# Mutating a minibinder against Stage 0 sporulation protein A homolog

The target is a bacterial Stage 0 sporulation protein A homolog.

Target sequence: MSSKILIIEDEEKIARFVELELGYEGYTTTKAFDGRTGLELAETGEFDLILLDIMLPQLSGMEVLRRIRRVSSVPVIMLTARDSVMDKVFGLDSGASDYITKPFAIEELLARIRNALRKTSQEGTVLSASGLLMDTGRHVVTVQGTPIDLTKREFDLLHYLLKHKGLVVSRETLLENVWGFDFSGETNAVDVYIRFLRGKIDEVFDIKLIHTVRGVGYVIKDEK

Starting binder: PAEEERRLYRERRQAGRDLRQEFVRVYEAGEPSPEMKERLDAAFNVYEAKHAQFMDFERRMAAQ

Every structure and binding outcome here is a computer prediction, not a measurement.

## Around target Phe196 and Pro103

The first design carries p.Glu5Phe/p.Glu58Leu. Binder Glu5 rests on target Phe196 and pairs with Lys200, close to the like-charged Glu154; binder Glu58 only grazes the target. Introduced into the starting binder, the mutations produce a predicted loss in binding, so the start remains our baseline. No reliable pose emerges to explain the loss.

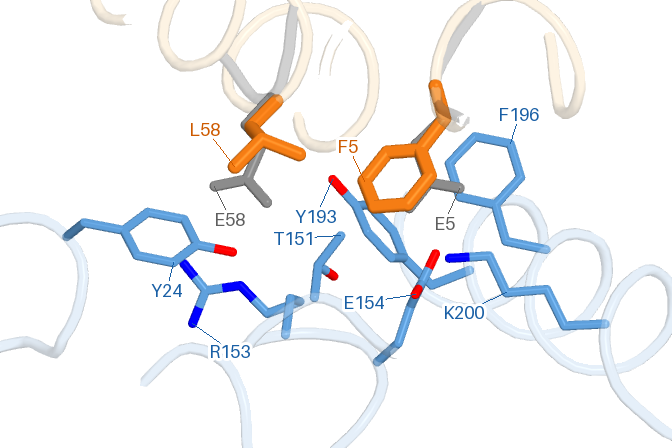
Here p.Glu5Phe/p.Glu58Leu is overlaid on the earlier pose near target Arg153, Phe196 and Lys200, with old side chains gray, new ones orange and target residues blue. Throughout, dashed lines are the polar contacts of just the one model drawn; the discussion ignores those that don't recur across predictions.

In p.Arg13Lys/p.Arg20Tyr, the outgoing binder Arg13 forms a salt bridge with target Asp149, and binder Arg20 hydrogen-bonds to the backbone of target Pro103 and Phe104. With these mutations, the binder is predicted to grip better and becomes the baseline. Its Lys13 keeps the bridge, its Tyr20 lies against target Pro103, Phe104 and Ala105, and its Phe23 picks up target Phe17. A ring plausibly suits that nonpolar loop, though neither mutation is tested alone.

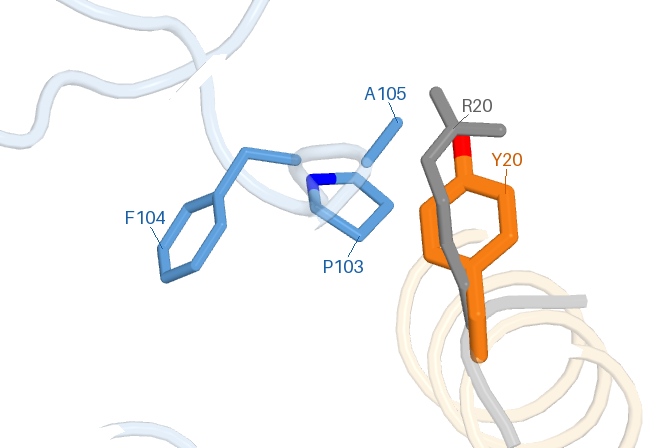
The p.Arg20Tyr site is shown beside target Pro103, Phe104 and Ala105.

## Target Asp149 and the Lys13–Tyr24 helix

Next, p.Lys13His/p.Ala63Arg replaces the lysine paired with target Asp149 and an alanine with no stable contact. The change seems to hurt predicted binding and is dropped. Neither new residue engages the target steadily, and binder Tyr9 also loses its hydrogen bond to target Asp149. Histidine, shorter and mostly neutral, is probably a poor substitute for lysine here.

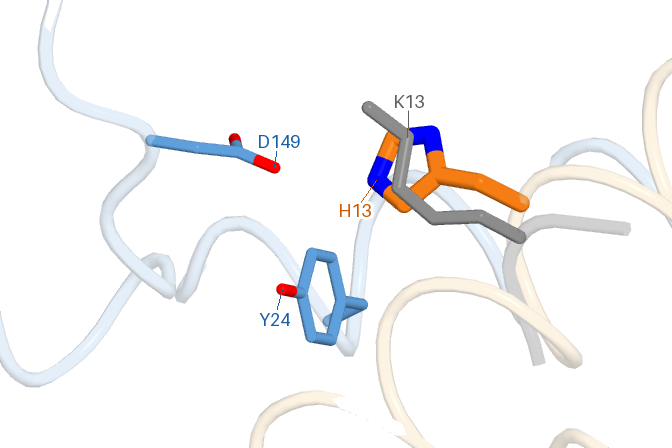
The p.Lys13His site appears with target Tyr24 and Asp149.

In p.Arg6Glu/p.His51Tyr/p.Phe57Tyr, the old arginine skims target Gly199 and Lys200, the histidine rests on target Leu20, and the phenylalanine meets target Phe196. According to the structural model, the combination greatly decreases binding, and the baseline stays. Without a dependable pose, the cause remains open.

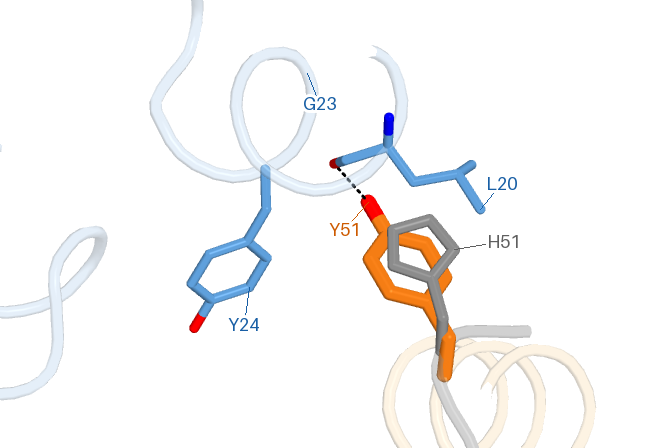
The p.His51Tyr site is drawn with target Leu20, Gly23 and Tyr24.

The p.Lys13His/p.Leu40Ile/p.Phe44Gly design revisits the partner of target Asp149 and changes two residues lying against target Lys13, the phenylalanine also touching target Arg16. Swapped into the baseline, these mutations severely impair predicted binding and are discarded. The pose is uncertain. Glycine removes a packing surface and tends to destabilize helices, which may compound the loss of the lysine.

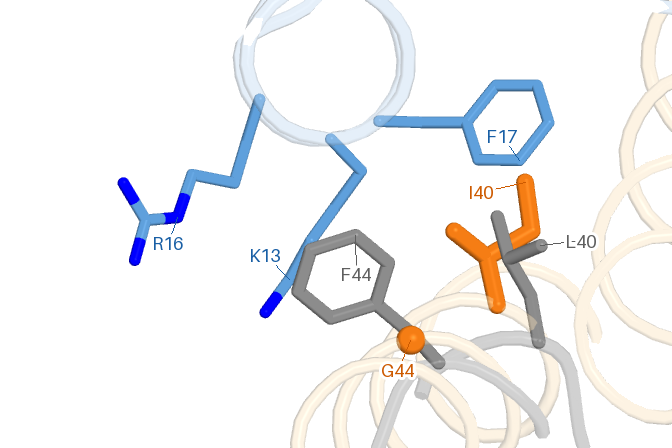
Mutations p.Leu40Ile/p.Phe44Gly are shown by target Lys13, Arg16 and Phe17.

With p.Arg12Trp/p.Ala49Glu/p.Phe54Leu, we replace an arginine that pairs with target Glu21 and touches Tyr24, an alanine without steady contacts, and a phenylalanine against target Tyr24 and Thr151. Placed in the baseline, the set shifts predicted binding very favorably and is carried forward.

Binder Trp12 now lies across target Glu21 and Tyr24, while binder Lys13 takes over the salt bridge to Glu21. Target Tyr24 keeps contact with binder Leu54 and gains both packing from binder Tyr9 and a hydrogen bond from binder Glu58. Enclosing this tyrosine may outweigh the contacts that the binder's N-terminal end loses with target Phe196 and Lys200, but no single mutation can take the credit.

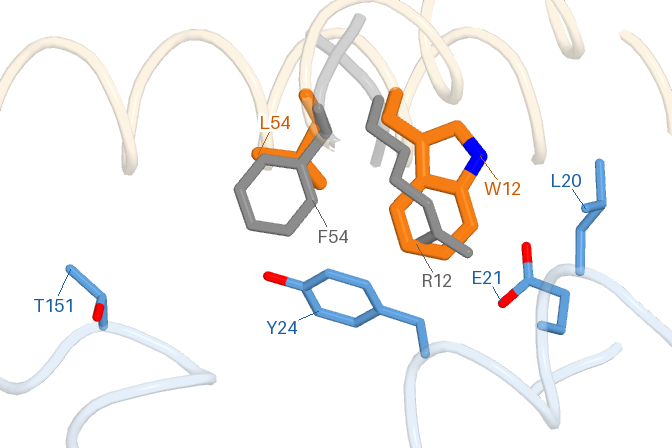
Mutations p.Arg12Trp/p.Phe54Leu appear with target Leu20, Glu21, Tyr24 and Thr151.

The next design is p.Tyr47Asn/p.Arg59Thr/p.Ala62Thr. Binder Tyr47 covers target Phe17 and Leu20 and hydrogen-bonds to Glu21, while binder Arg59 and Ala62 touch the target between Phe183 and Ala189. Introduced together, the mutations produce a loss in modelled binding and are not kept. The pose shifts, binder Asn47 scarcely reaches the target, and neither threonine holds a contact. Asparagine is probably too small to replace the ring, although the C-terminal losses may matter too.

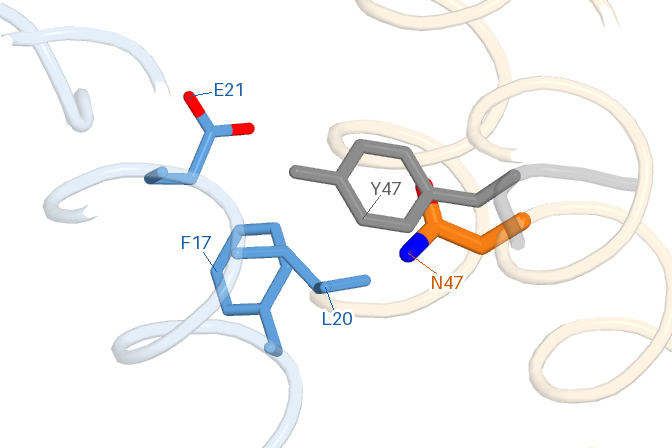
The p.Tyr47Asn site is shown with target Phe17, Leu20 and Glu21.

## Around target Tyr24 and Tyr193

In p.Glu5Ile/p.Lys13Glu, the outgoing glutamate leans on and hydrogen-bonds to target Tyr193, and the lysine pairs with target Glu21. With these mutations, the binder is expected to grip far worse, so the baseline holds. Binder Ile5 finds target Phe196, but binder Glu13 has no stable partner. The new packing apparently cannot repay two lost polar interactions, and reversing the charge may repel target Glu21.

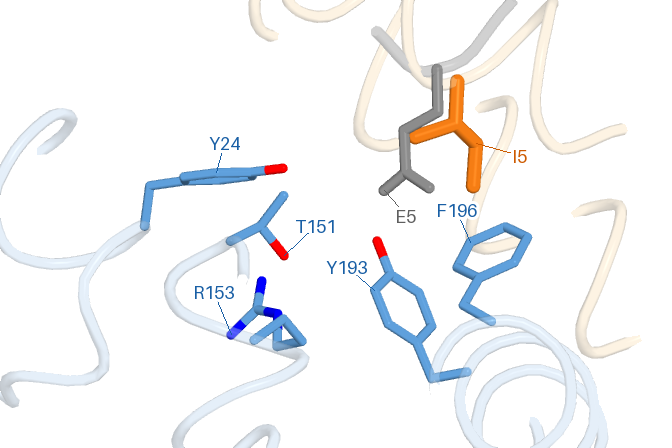
The p.Glu5Ile site appears with target Arg153, Tyr193 and Phe196.

Of the residues changed by p.Ala2Ser/p.Tyr9Phe/p.Arg39Lys, only binder Tyr9 makes substantial contact, against target Tyr24 and Lys152. The change seems to do essentially nothing to predicted binding and is not adopted. Binder Phe9 still meets target Tyr24, and the other two have no steady contacts, suggesting that the hydroxyl is dispensable in this baseline.

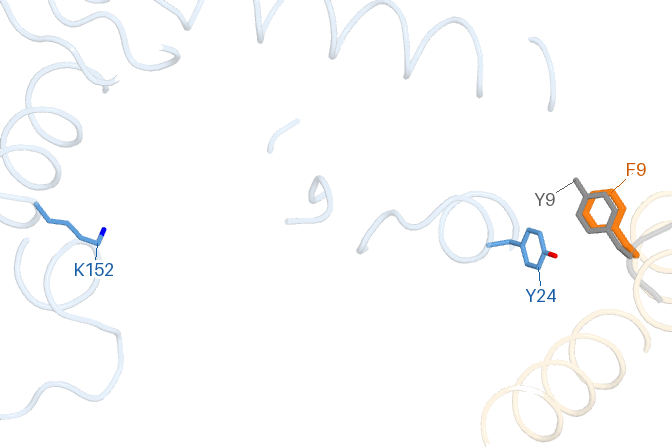
The p.Tyr9Phe site is drawn beside target Tyr24 and Lys152.

Then comes p.Trp12Ser/p.Phe23Val/p.Glu58Ser. The tryptophan covers target Glu21 and Tyr24; the phenylalanine sits on target Lys13, Ile14 and Phe17; the glutamate hydrogen-bonds to target Tyr24 and pairs with Arg153. According to the model, binding decreases sharply, and the design is set aside. No trustworthy pose results, but shortening three interface side chains probably removes too much contact.

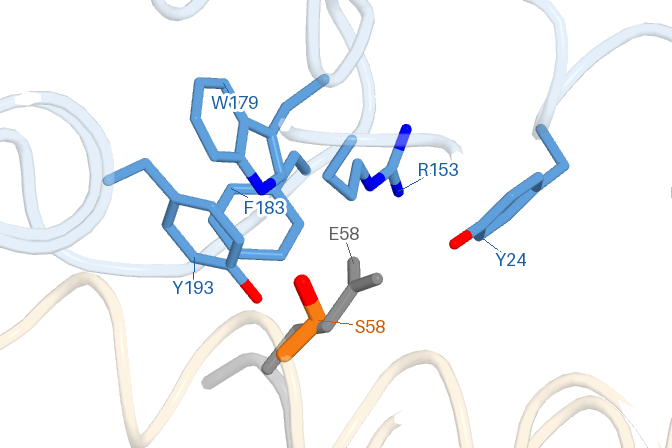
The p.Glu58Ser mutation is overlaid on the earlier pose near target Tyr24, Arg153 and Tyr193.

## The target's Pro103 loop, Glu21 and Thr151

In p.Glu5Ser/p.Tyr27His/p.His51Asp, the old glutamate bonds to target Tyr193 and the histidine touches target Leu20. Binder Tyr27 hydrogen-bonds to target Glu11 and nestles against Ile14, Lys102 and Pro103. Swapped in, the mutations badly impair predicted binding, leaving the baseline in place. The pose is unresolved, so a penalty for putting aspartate beside a leucine is only one possibility.

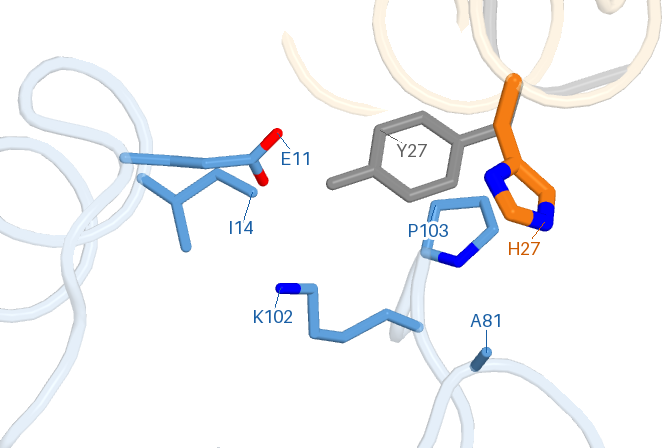
The p.Tyr27His mutation is overlaid on the earlier pose near target Glu11, Ile14, Lys102 and Pro103.

The p.Glu5Phe/p.Arg6Glu/p.Trp12Tyr design alters the partner of target Tyr193, an arginine near the like-charged target Lys200, and the ring over target Glu21 and Tyr24. Placed in the baseline, these mutations shift computed binding very unfavorably and are dropped. Binder Phe5 touches target Phe196, binder Glu6 finds no steady partner, and binder Tyr12 hydrogen-bonds to target Glu21 while retaining Tyr24. These reasonable contacts hardly explain so large a drop, though losing target Tyr193 may contribute.

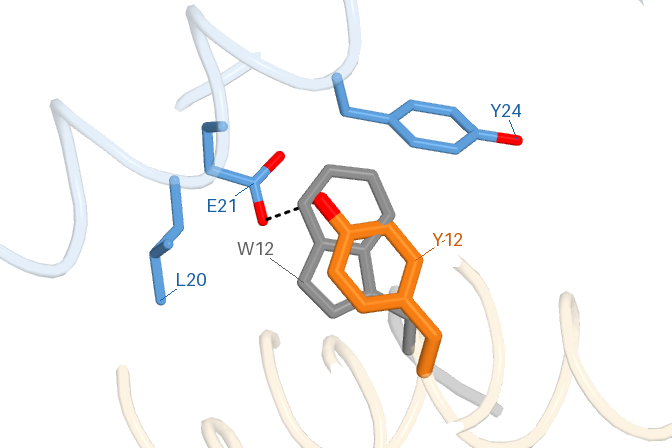
The p.Trp12Tyr site is shown with target Leu20, Glu21 and Tyr24.

Next, p.Arg6Ile/p.Tyr20His/p.Tyr47Glu replaces that same arginine and two tyrosines, one on the target's Pro103 loop and one across its Phe17, Leu20 and Glu21. Introduced into the baseline, the set produces a large predicted loss in binding and is discarded. There is no reliable pose, but binder Glu47 would presumably face both nonpolar side chains and another acid.

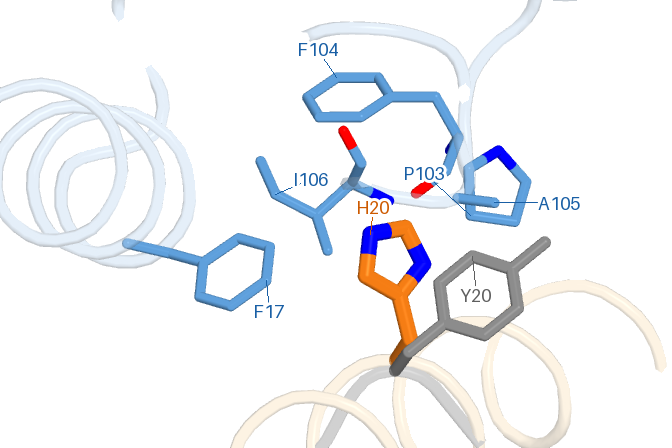
The p.Tyr20His mutation is overlaid on the earlier pose beside target Pro103, Phe104 and Ala105.

In p.Arg6Asn/p.Arg17Lys, the first arginine again sits near target Lys200, while the second has no lasting contact. With this pair, the binder is predicted to grip better and becomes the baseline. Binder Asn6 settles against target Thr151, binder Lys17 stays free, and binder Glu58 adds packing against target Tyr24. Relief of charge repulsion may help. Earlier replacements of binder Arg6 also removed its positive charge and fared badly, but each came with mutations of interface aromatics.

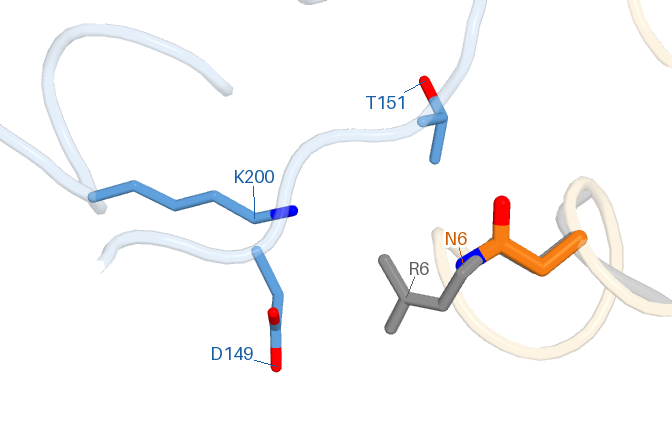
The p.Arg6Asn site appears with target Asp149, Thr151 and Lys200.

## Around target Phe17

The p.Leu19Val/p.Tyr27Val/p.Arg59Val design changes a leucine on target Phe17, a tyrosine now resting only on target Pro103, and an arginine hydrogen-bonded to target Ser184. The change seems to hurt modelled binding and is not kept. The valines touch target Phe17, Pro103 and Phe183, respectively. Binder Phe23 trades target Lys13 and Phe17 for Lys102 and Pro103, and binder Leu40 loses target Lys13, suggesting a looser fit along the target helix.

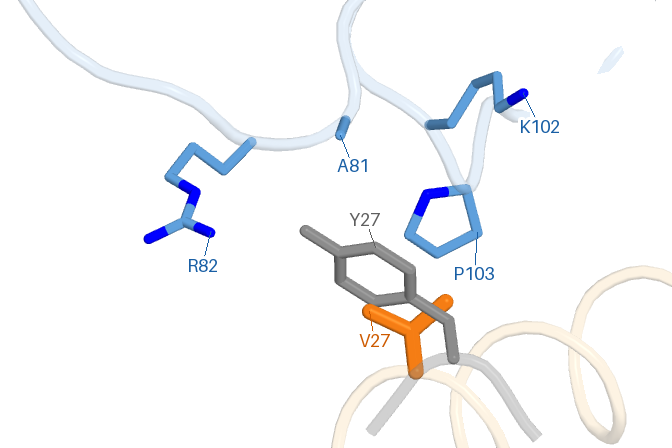
The p.Tyr27Val site is drawn with target Ala81, Arg82, Lys102 and Pro103.

With p.Leu19Lys/p.Glu48Tyr, we replace the leucine on target Phe17 and the glutamate paired with target Arg16. According to the structural model, binding decreases steeply, and the baseline stands. No convincing pose emerges; placing a charge at a nonpolar contact and removing a salt bridge could both be costly.

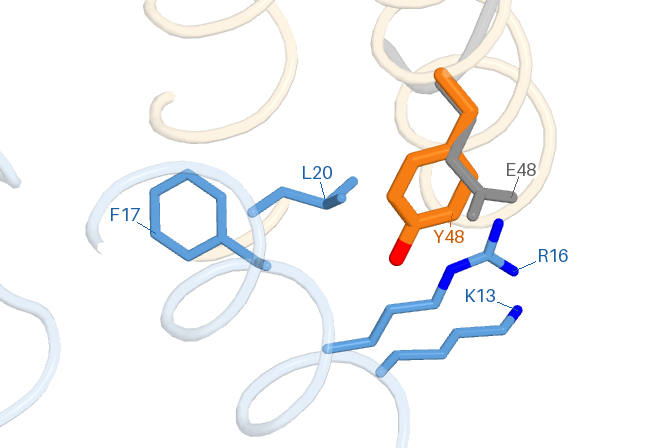
The p.Glu48Tyr site is shown with target Lys13, Arg16, Phe17 and Leu20.

## The whole interface

The best design carries p.Arg6Asn/p.Arg12Trp/p.Arg13Lys/p.Arg17Lys/p.Arg20Tyr/p.Ala49Glu/p.Phe54Leu. Its interface is confidently modelled, and its predicted binding is far better than the starting binder's.

Final sequence: PAEEENRLYREWKQAGKDLYQEFVRVYEAGEPSPEMKERLDAAFNVYEEKHAQLMDFERRMAAQ

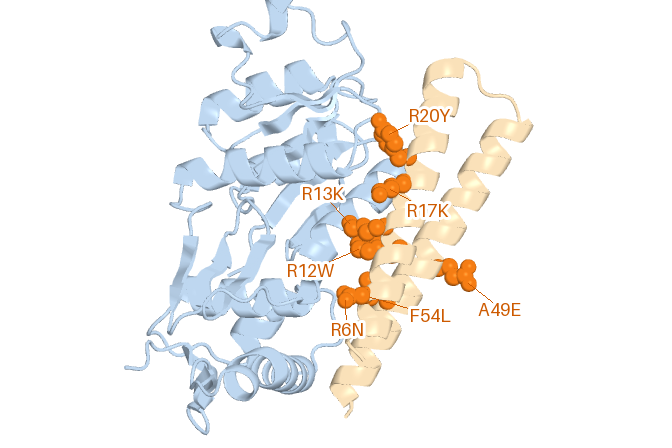
The final complex shows the target in pale blue and the binder in pale orange, with side chains that differ from the start as orange spheres.

The predictions favor broad nonpolar coverage of the target's Lys13–Tyr24 helix, using aromatics at binder positions 9, 12, 23, 44 and 47, leucines at 19, 40 and 54, and histidine at 51. On the target's Pro103 loop, they favor binder Tyr20 and Tyr27. Around this packing, the preferred design pairs binder Lys13 with target Glu21, and binder Asp41, Glu48 and Glu58 with target Lys13, Arg16 and Arg153, respectively. It also keeps binder Glu5 bonded to target Tyr193 and a neutral binder Asn6 beside target Thr151.

The predictions argue against replacing the central rings with small side chains, putting charges at binder positions 19, 47 or 51, or giving up binder Glu5 or the positive charge at binder position 13. Because every design changes several residues, these preferences are inferred from combinations.